Tuning a minibinder against a Spirochaetota anti-sigma factor antagonist

The starting design is a 66-residue, three-helix minibinder that sits on a mostly helical face of the anti-sigma factor antagonist from a Spirochaetota bacterium. All structures and binding changes here are computational predictions, not experimental observations.

Target sequence: MKITRKSIDGLVIIKVEGSLVTEHIKQFEKEIYTALEKKNNIIIDFSELSFICSAGLSLLIASHKKAEPKKLKIVITGCSEDIIKLFKLTELDQHLQIKNTIEEARLYISSQ

Starting binder: MSSEEEDEEEEERVIRALARFFRRFWENAEDEEDLDEYDRELRRFLRSIKNPRVRRRLFRRFFSPP

Predicted complex (target, then binder):
Amino acid sequence: MKITRKSIDGLVIIKVEGSLVTEHIKQFEKEIYTALEKKNNIIIDFSELSFICSAGLSLLIASHKKAEPKKLKIVITGCSEDIIKLFKLTELDQHLQIKNTIEEARLYISSQ
Amino acid sequence: MSSEEEDEEEEERVIRALARFFRRFWENAEDEEDLDEYDRELRRFLRSIKNPRVRRRLFRRFFSPP
């Protein structure tokens, strides 16, 4: 699993590659929460994510809850068909903002 | 309906039941210590599934990358 970060004017893009399993959750949490503490909107790029464990799903929800009162946006992009199906069946898509591409996520964030 | 189709339908029903589990976590989640308890509770729920094929597939989905 590899996490990379890129910061641009109030926006942080966090890319996750490979399998996000329980032992990686603290690292992923740190990247998200650090960006929120610095008042950045976040794009999470899952375009090279192959697997996300249950704790990863829970972290996405907790992160969204943390961002809302700060009026910050977290947008998830690049999800595979399997991951989108999982989000819909668990109803997590009702709490998560999902776009197909980073550019669509940027447009969503800028229009808010 | 084939047995594979029946298993897929059962799996989807179980995942929908898990939505209530995730919603409860959403309402009560605090810190990383709760993630370990969450993991144990999810494992307990999955172990209660009587259909062994569905139980195995969901354990793989949530805990074992392919």
């Amino acid at each position: 699993m590899k996490i990379t970060r890129k910061s641009i004017d109030g926006l942080v893009i966090i890319k996750v590659e490979g399998s996000l399993v329980t032992e990686h959750i603290k690292q992923f949490e740190k990247e998200i929460y650090t960006a929120l503490e610095k008042k950045n909107n976040i794009i999470i790029d899952f375009s090279e994510l192959s697997f996300i464990c249950s704790a990863g799903l829970s972290l996405l929800i907790a992160s969204h809850k943390k961002a809302e009162p700060k009026k910050l946006k977290i947008v998830i992009t690049g999800c595979s068909e399997d991951i989108i199906k999982l989000f819909k069946l668990t109803e997590l898509d009702q709490h998560l903002q999902i776009k197909n591409t980073i550019e669509e996520a940027r447009l969503y964030i800028s229009s808010q | 309906m084939s047995s594979e189709e029946e298993d897929e339908e059962e799996e989807e029903r179980v995942i929908r039941a898990l939505a209530r589990f995730f919603r409860r976590f959403w309402e009560n989640a605090e810190d990383e210590e709760d993630l370990d308890e969450y993991d144990r509770e999810l494992r307990r729920f999955l172990r209660s599934i009587k259909n062994p094929r569905v139980r195995r597939r969901l354990f793989r989905r949530f805990f074992s990358p392919p």

Helix 1 supplies much of the interface. Its Ile15, Ala19 and Phe22 lie along a target patch formed by Leu57 and Leu89 through Leu92, while its Trp26 reaches target Ile61, His64, Lys65 and His95. Binder Glu12 and Arg23 form salt bridges with target Lys85 and Glu91. Helix 2 leans on target Ser54 and Ser58, Phe62 of helix 3 shares a backbone hydrogen bond with that same Ser54, and the binder's tail covers target Phe51.

Each variant is built from the current lead, meaning the best design so far, and compared with it. Mutations are always in the binder.

1. Asn28→Glu/Leu42→Val changes a loop residue that grazes target Lys65 and a helix 2 residue that grazes target Ser54. With this pair, predicted binding improves, and the variant becomes the current lead. Both new side chains stay peripheral, but binder Phe25 now meets target Ile61 and Ala62, while binder Tyr38 loses its serine contacts. A subtle repacking may explain the gain, though neither mutation can be credited alone.

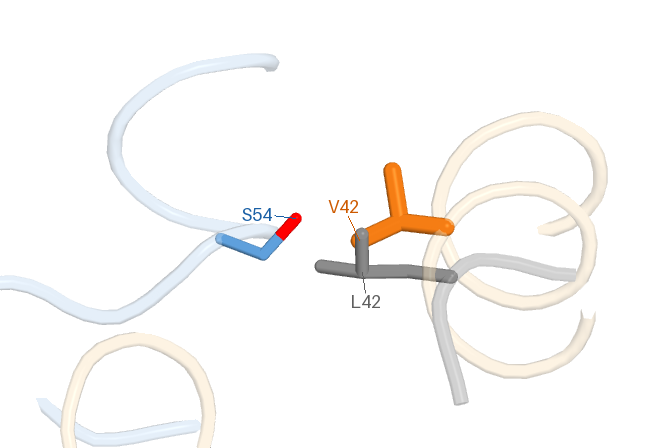
Leu42→Val beside target Ser54, with the old side chain in gray, the new one in orange and the target in blue. Dashes in these pictures mark polar contacts in a single prediction; the description keeps to bonds found in a majority of the models.

2. Ile15→Val/Arg16→His/Phe22→Arg/Phe25→Trp reworks helix 1. The first two positions sit by target Leu89, and the phenylalanines together cover target Leu57, Ser58, Ile61, Ala62, Thr90 and Leu92. Following these mutations, the binder is predicted to bind far more weakly. No reliable bound arrangement emerges. Putting a charged arginine into a largely nonpolar patch is the likeliest cause, although the bulkier tryptophan could also interfere.

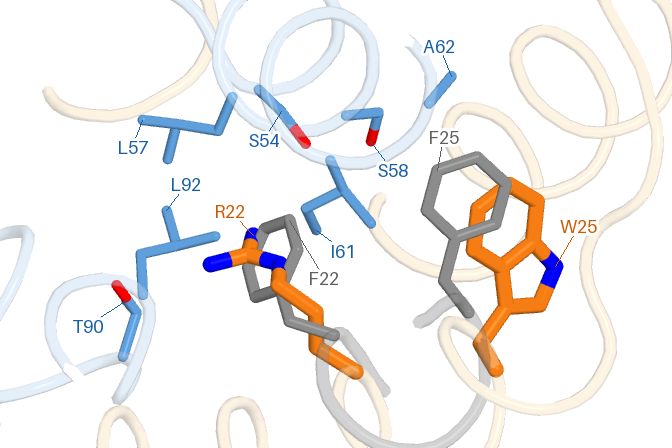
Phe22→Arg/Phe25→Trp, with target residues including Leu57, Ile61, Ala62 and Leu92.

3. Asp36→Glu lengthens an acidic helix 2 side chain that has no lasting contact with the target. Predicted affinity after this mutation is improved, so it is carried forward. The glutamate makes no lasting contact either, and binder Arg61 eases off target Leu86. Glutamate generally suits a helix better than aspartate does, which may help, but the contacts do not explain the gain.

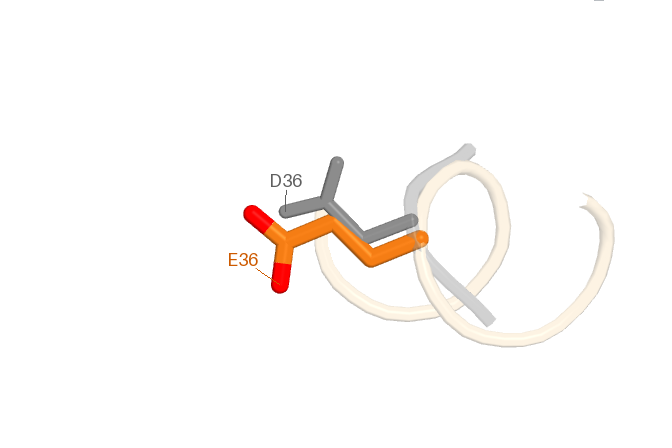
Asp36→Glu, with no target residue near enough to be drawn.

4. Phe25→Lys/Glu28→Ser/Arg61→Leu/Phe63→Leu affects two regions. Phe25 rests on target Ser58, Ile61 and Ala62, and Glu28 brushes target Lys65. On helix 3, Arg61 hydrogen-bonds to the backbone of target Ile52, and Phe63 lies against target Ser54. With these four changes, modelled binding weakens sharply, and the binder cannot be placed with confidence. Removing two aromatic contacts and a hydrogen bond together is probably too much.

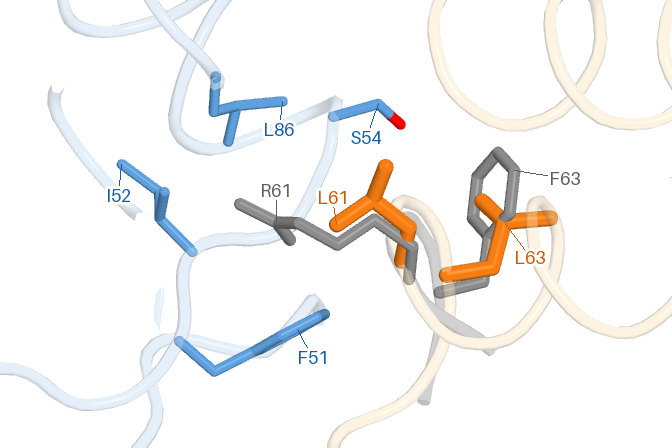
Arg61→Leu/Phe63→Leu near target Phe51, Ile52, Ser54 and Leu86.

5. Arg16→Ile/Arg61→Met replaces two arginines, one lying on target Leu89 and the other bonded to the target's Ile52 backbone. Following this swap, the binder is expected to bind much more weakly. Ile16 makes no steady contact, and Met61 trades the hydrogen bond for packing against target Leu86. The salt bridges to target Lys85 and Glu91 also disappear, suggesting that helix 1 sits differently.

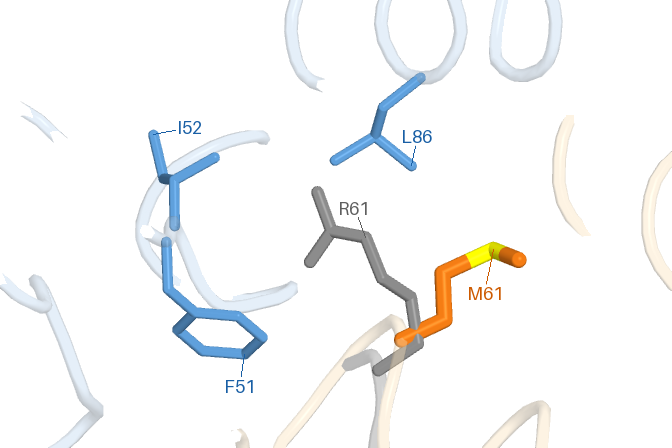
Arg61→Met with target Phe51, Ile52 and Leu86.

6. Tyr38→Gln/Pro66→Met alters a helix 2 tyrosine that touches target Ser58 in the current lead, plus the terminal proline on target Phe51. Computed affinity after these mutations is greatly improved, and both are kept. Gln38 only skims the serine, Met66 has no stable partner, and binder Glu27 gains a backbone hydrogen bond to target Lys65. Shedding a bulky ring might let the binder settle better, but the contacts hardly account for so large a gain.

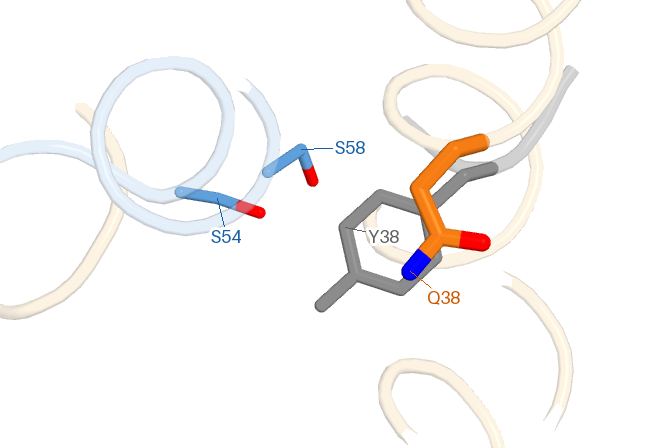
Tyr38→Gln beside target Ser54 and Ser58.

7. Trp26→Ala removes a large ring that spreads over target Ile61, His64, Lys65, Glu68 and His95. With this truncation, predicted binding holds about steady, and the current lead stays. Ala26 keeps the backbone hydrogen bond to target Lys65 and still touches His95, although the bond from binder Glu27 goes. Despite its many neighbors, the ring apparently adds little net benefit on this rather polar surface.

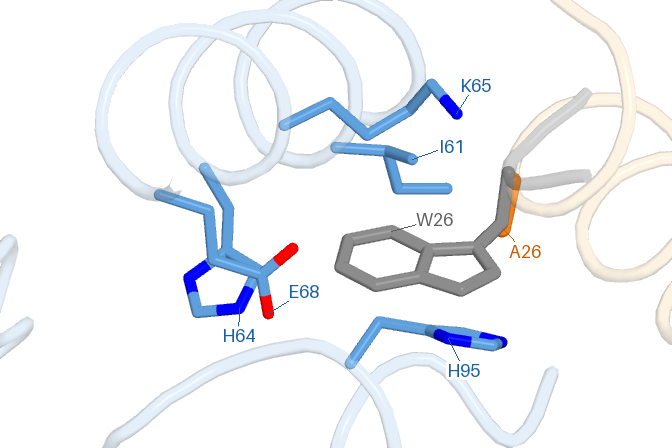
Trp26→Ala with target Ile61, His64, Lys65, Glu68 and His95.

8. Ala19→His enlarges a small helix 1 residue tucked against target Thr90 and Glu91. Following this single change, the binder is predicted to hold the target far more weakly. Histidine touches the same two residues, but the bridge from binder Arg23 to target Glu91 is lost. The helix probably approaches too closely here to accommodate a ring comfortably.

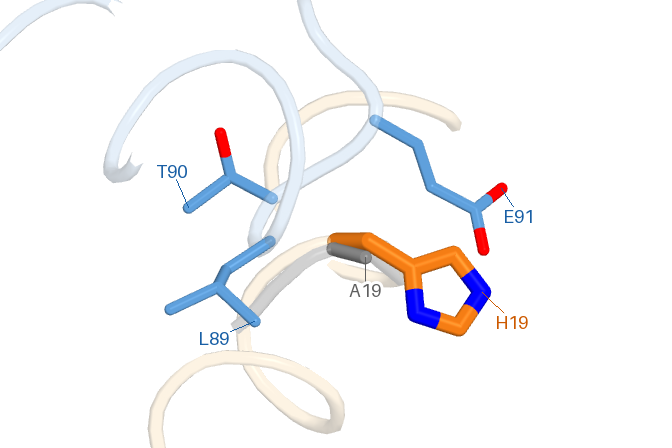
Ala19→His against target Leu89, Thr90 and Glu91.

9. Ile15→Met/Phe22→Leu/Leu35→Lys/Asp39→Glu spans two helices. Ile15 contacts target Leu89, Phe22 fills the patch around target Leu57 and Leu92, Leu35 meets target Ser58, and Asp39 grazes target Ser54 and Ala55. Modelled affinity after these mutations is greatly reduced, with no trustworthy pose. Leucine may underfill the phenylalanine's site, and lysine brings charge to a packing position, but their effects cannot be separated.

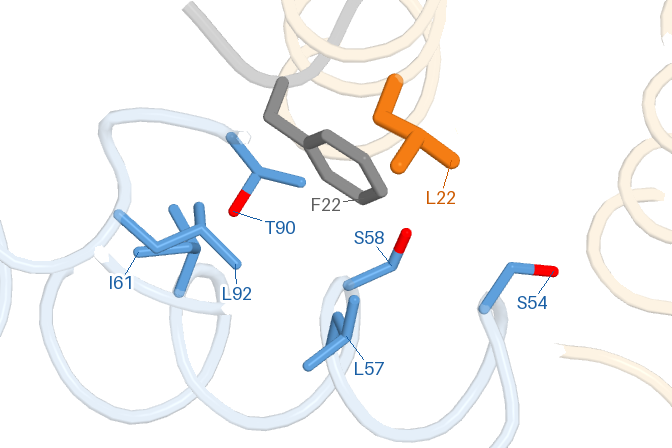
Phe22→Leu among target residues including Leu57, Ile61, Thr90 and Leu92.

10. Phe22→Gln/Glu28→Gln/Leu35→Asp/Phe63→Lys replaces the same central phenylalanine, along with the residues beside target Lys65, Ser58 and Ser54, respectively. With this set, predicted binding weakens severely. The complex has no dependable geometry from which to read contacts. Three hydrophobic interface residues become polar or charged, which plausibly removes much of the incentive to bury this face.

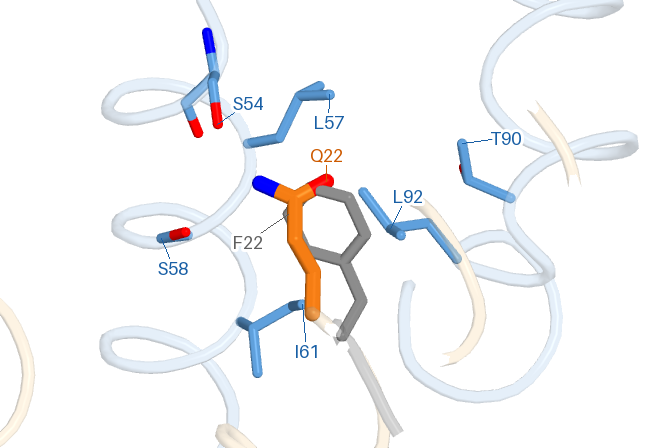
Phe22→Gln, laid onto the earlier design's pose, near target Leu57, Ile61, Thr90 and Leu92.

11. Arg16→Lys/Trp26→Ala/Glu32→Ala/Arg43→Ala combines the tryptophan truncation with changes to three charged residues. Arg16 lies on target Leu89, Glu32 sits near the like-charged target Glu29, and Arg43 brushes target Thr22. Following these mutations, the binder is expected to bind more weakly. The charge repulsion goes, and binder Asp39 gains hydrogen bonds to target Ser54 and Ala55, but Lys16 scarcely reaches the leucine and the bridge to target Lys85 breaks. Since Trp26→Ala alone is neutral, the other changes or their combination are probably responsible.

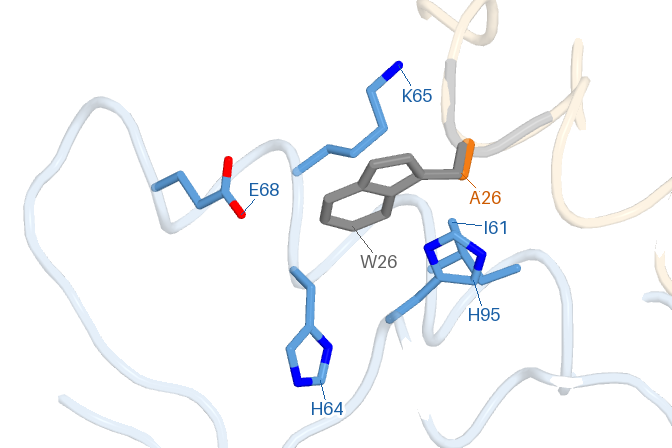
Trp26→Ala in this variant, beside target Ile61, His64, Lys65, Glu68 and His95.

12. Glu30→Leu/Arg61→Met changes a loop glutamate with no steady partner and an arginine that now only skirts target Phe51, Ile52, Asp82 and Leu86. Predicted affinity after the pair is much reduced. Leu30 finds no partner, and Met61 settles on target Leu86. As in variant 5, binder Phe62 gains target Thr90 while binder Glu12 loses target Lys85. The recurrence points toward the shared methionine, without isolating it.

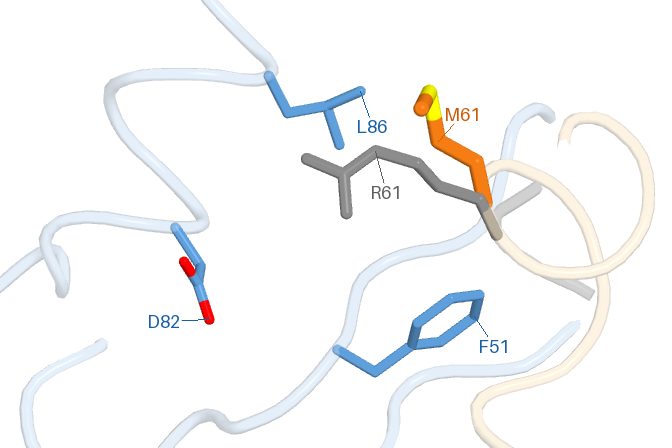
Arg61→Met with target Phe51, Asp82 and Leu86.

13. Arg23→Lys/Trp26→Ala shortens the residue bridging to target Glu91 and removes the ring beside target His64 and His95. With both mutations, computed binding is essentially unchanged, and neither is adopted here. Lys23 gives up the salt bridge and just reaches target His95, while Ala26 behaves as it does alone. That bridge seems dispensable in this setting, so its loss is unlikely to be the whole story in variant 8.

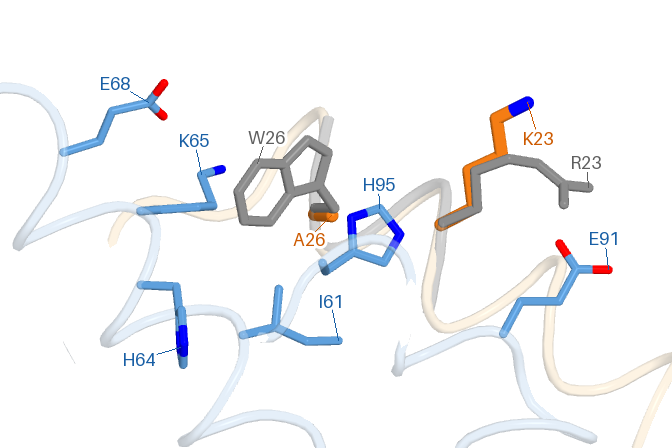
Arg23→Lys/Trp26→Ala, with target residues including Ile61, Lys65, Glu91 and His95.

14. Arg23→Leu/Phe25→Leu replaces the partner of target Glu91 and the ring lying over target Ser58, Ile61 and Ala62. Following these substitutions, the binder is modelled as binding more weakly. The salt bridge goes, Leu25 leaves target Ala62 to binder Leu35, and binder Phe22 loses target Ile61. Given variant 13, poorer packing at positions 22 and 25 seems a likelier cause than the missing bridge.

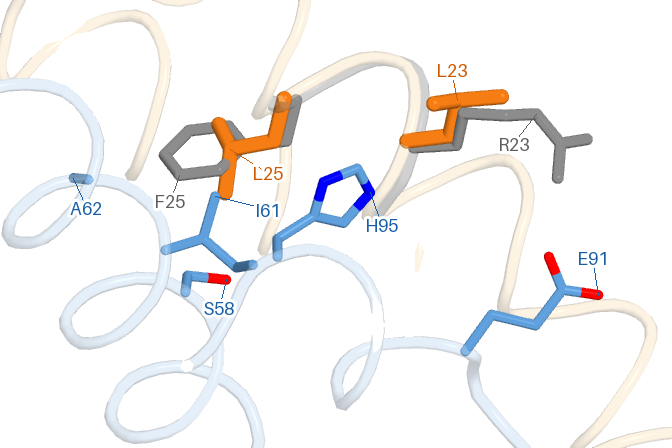
Arg23→Leu/Phe25→Leu with target Ser58, Ile61, Ala62, Glu91 and His95.

15. Trp26→Ala/Ala29→Pro/Leu35→Ile/Met66→Asn changes two residues with backbone hydrogen bonds to target Lys65, the leucine on target Ser58, and the unengaged last residue. Predicted affinity after these mutations is improved, making this the current lead. Ala26 touches target His95, and Ile35 spreads across target Ala55, Ser58 and Leu59. The backbone bonds to target Lys65 now come from binder Phe25 and Glu28, binder Glu30 gains a salt bridge with target Lys66, and the repulsion near target Glu29 disappears. Proline may reshape the loop favorably while isoleucine broadens the packing, though neither is tested alone.

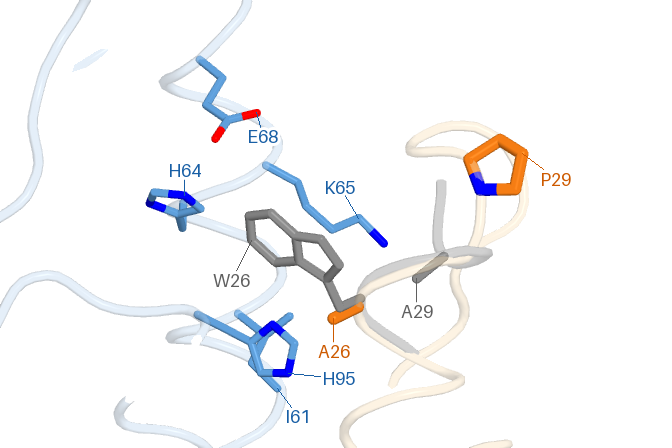
Trp26→Ala/Ala29→Pro near target Ile61, His64, Lys65, Glu68 and His95.

16. Glu30→Leu/Arg61→Met returns in a new setting, with Glu30 paired to target Lys66 and Arg61 lightly touching target Phe51, Ile52 and Leu86. With this pair, predicted binding weakens. Leu30 shifts to target Lys65 and cannot form a salt bridge, while Met61 stays marginal. New contacts appear elsewhere, including a hydrogen bond from binder Arg43 to target Thr22, but they apparently fail to offset the lost bridge and reduced packing on target Leu89 and Ala62.

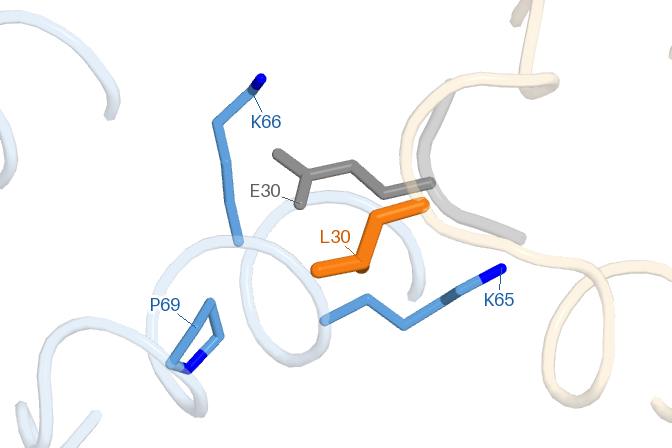
Glu30→Leu beside target Lys65, Lys66 and Pro69.

17. Ala19→Asn puts a polar amide where a methyl group meets target Thr90 and Glu91. Following this mutation, the binder is predicted to bind much more weakly. Asn19 hydrogen-bonds to target Glu91, but binder Arg16 leaves target Leu89 and the bridge to target Lys66 opens. Together with the histidine result, this suggests that small size matters more here than an added hydrogen bond.

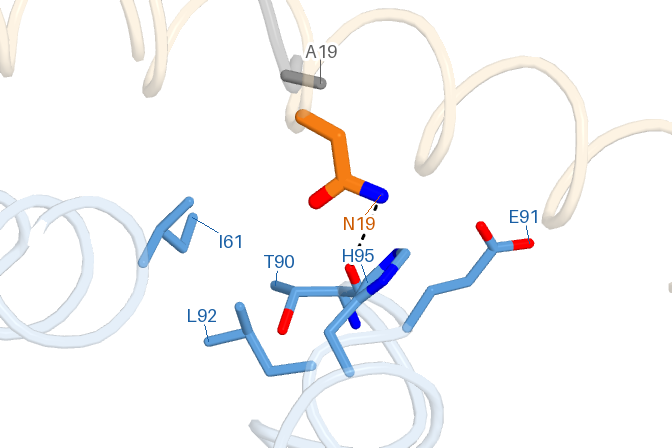
Ala19→Asn, with the old binder laid onto the new pose, near target Thr90, Glu91 and Leu92.

18. Arg23→Lys/Glu30→Leu alters the salt-bridge partners of target Glu91 and Lys66. Computed affinity after the two changes is greatly reduced. Lys23 keeps its bridge this time, whereas Leu30 has no persistent contact. Because lysine is tolerated in variant 13, losing the loop glutamate is the more plausible cause.

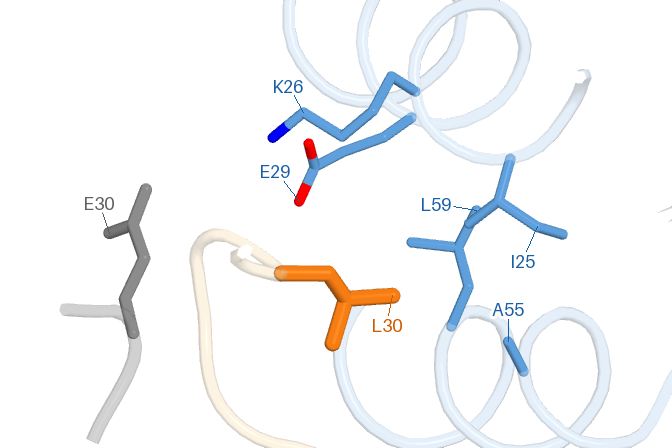
Glu30→Leu, with the old binder laid onto the new pose, near target Ile25, Lys26, Glu29, Ala55 and Leu59.

The best design overall is variant 15, which has a confidently modelled interface and is predicted to bind far better than the start. It carries Trp26→Ala/Asn28→Glu/Ala29→Pro/Leu35→Ile/Asp36→Glu/Tyr38→Gln/Leu42→Val/Pro66→Asn.

Final binder: MSSEEEDEEEEERVIRALARFFRRFAEEPEDEEDIEEQDREVRRFLRSIKNPRVRRRLFRRFFSPN

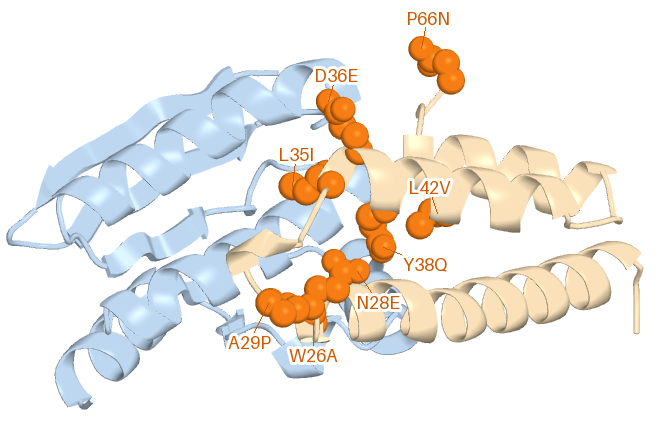
The whole final complex, with the target in pale blue, the binder in pale orange and side chains that differ from the start as orange spheres.

For this target, the predictions favor a hydrophobic center with charged partners around its edge. Binder Phe22 and Phe25 cover the patch around target Leu57, Ile61 and Leu92, supported by aliphatic side chains at binder positions 15 and 35. Position 19 does best as a small alanine, whereas position 26 needs no large ring. Binder Asp39, Phe62 and Phe63 gather around target Ser54, combining hydrogen bonds with packing.

At the edge, the models favor acidic residues at binder positions 12, 30 and 33, facing target Lys85, Lys66 and Lys65, and a loop whose backbone can also bond to Lys65. They argue most directly against enlarging binder Ala19. Less directly, since these changes only come in combinations, they disfavor replacing the central phenylalanines, putting charge at packing positions, and swapping binder Glu30 or Arg61 for a hydrophobic residue.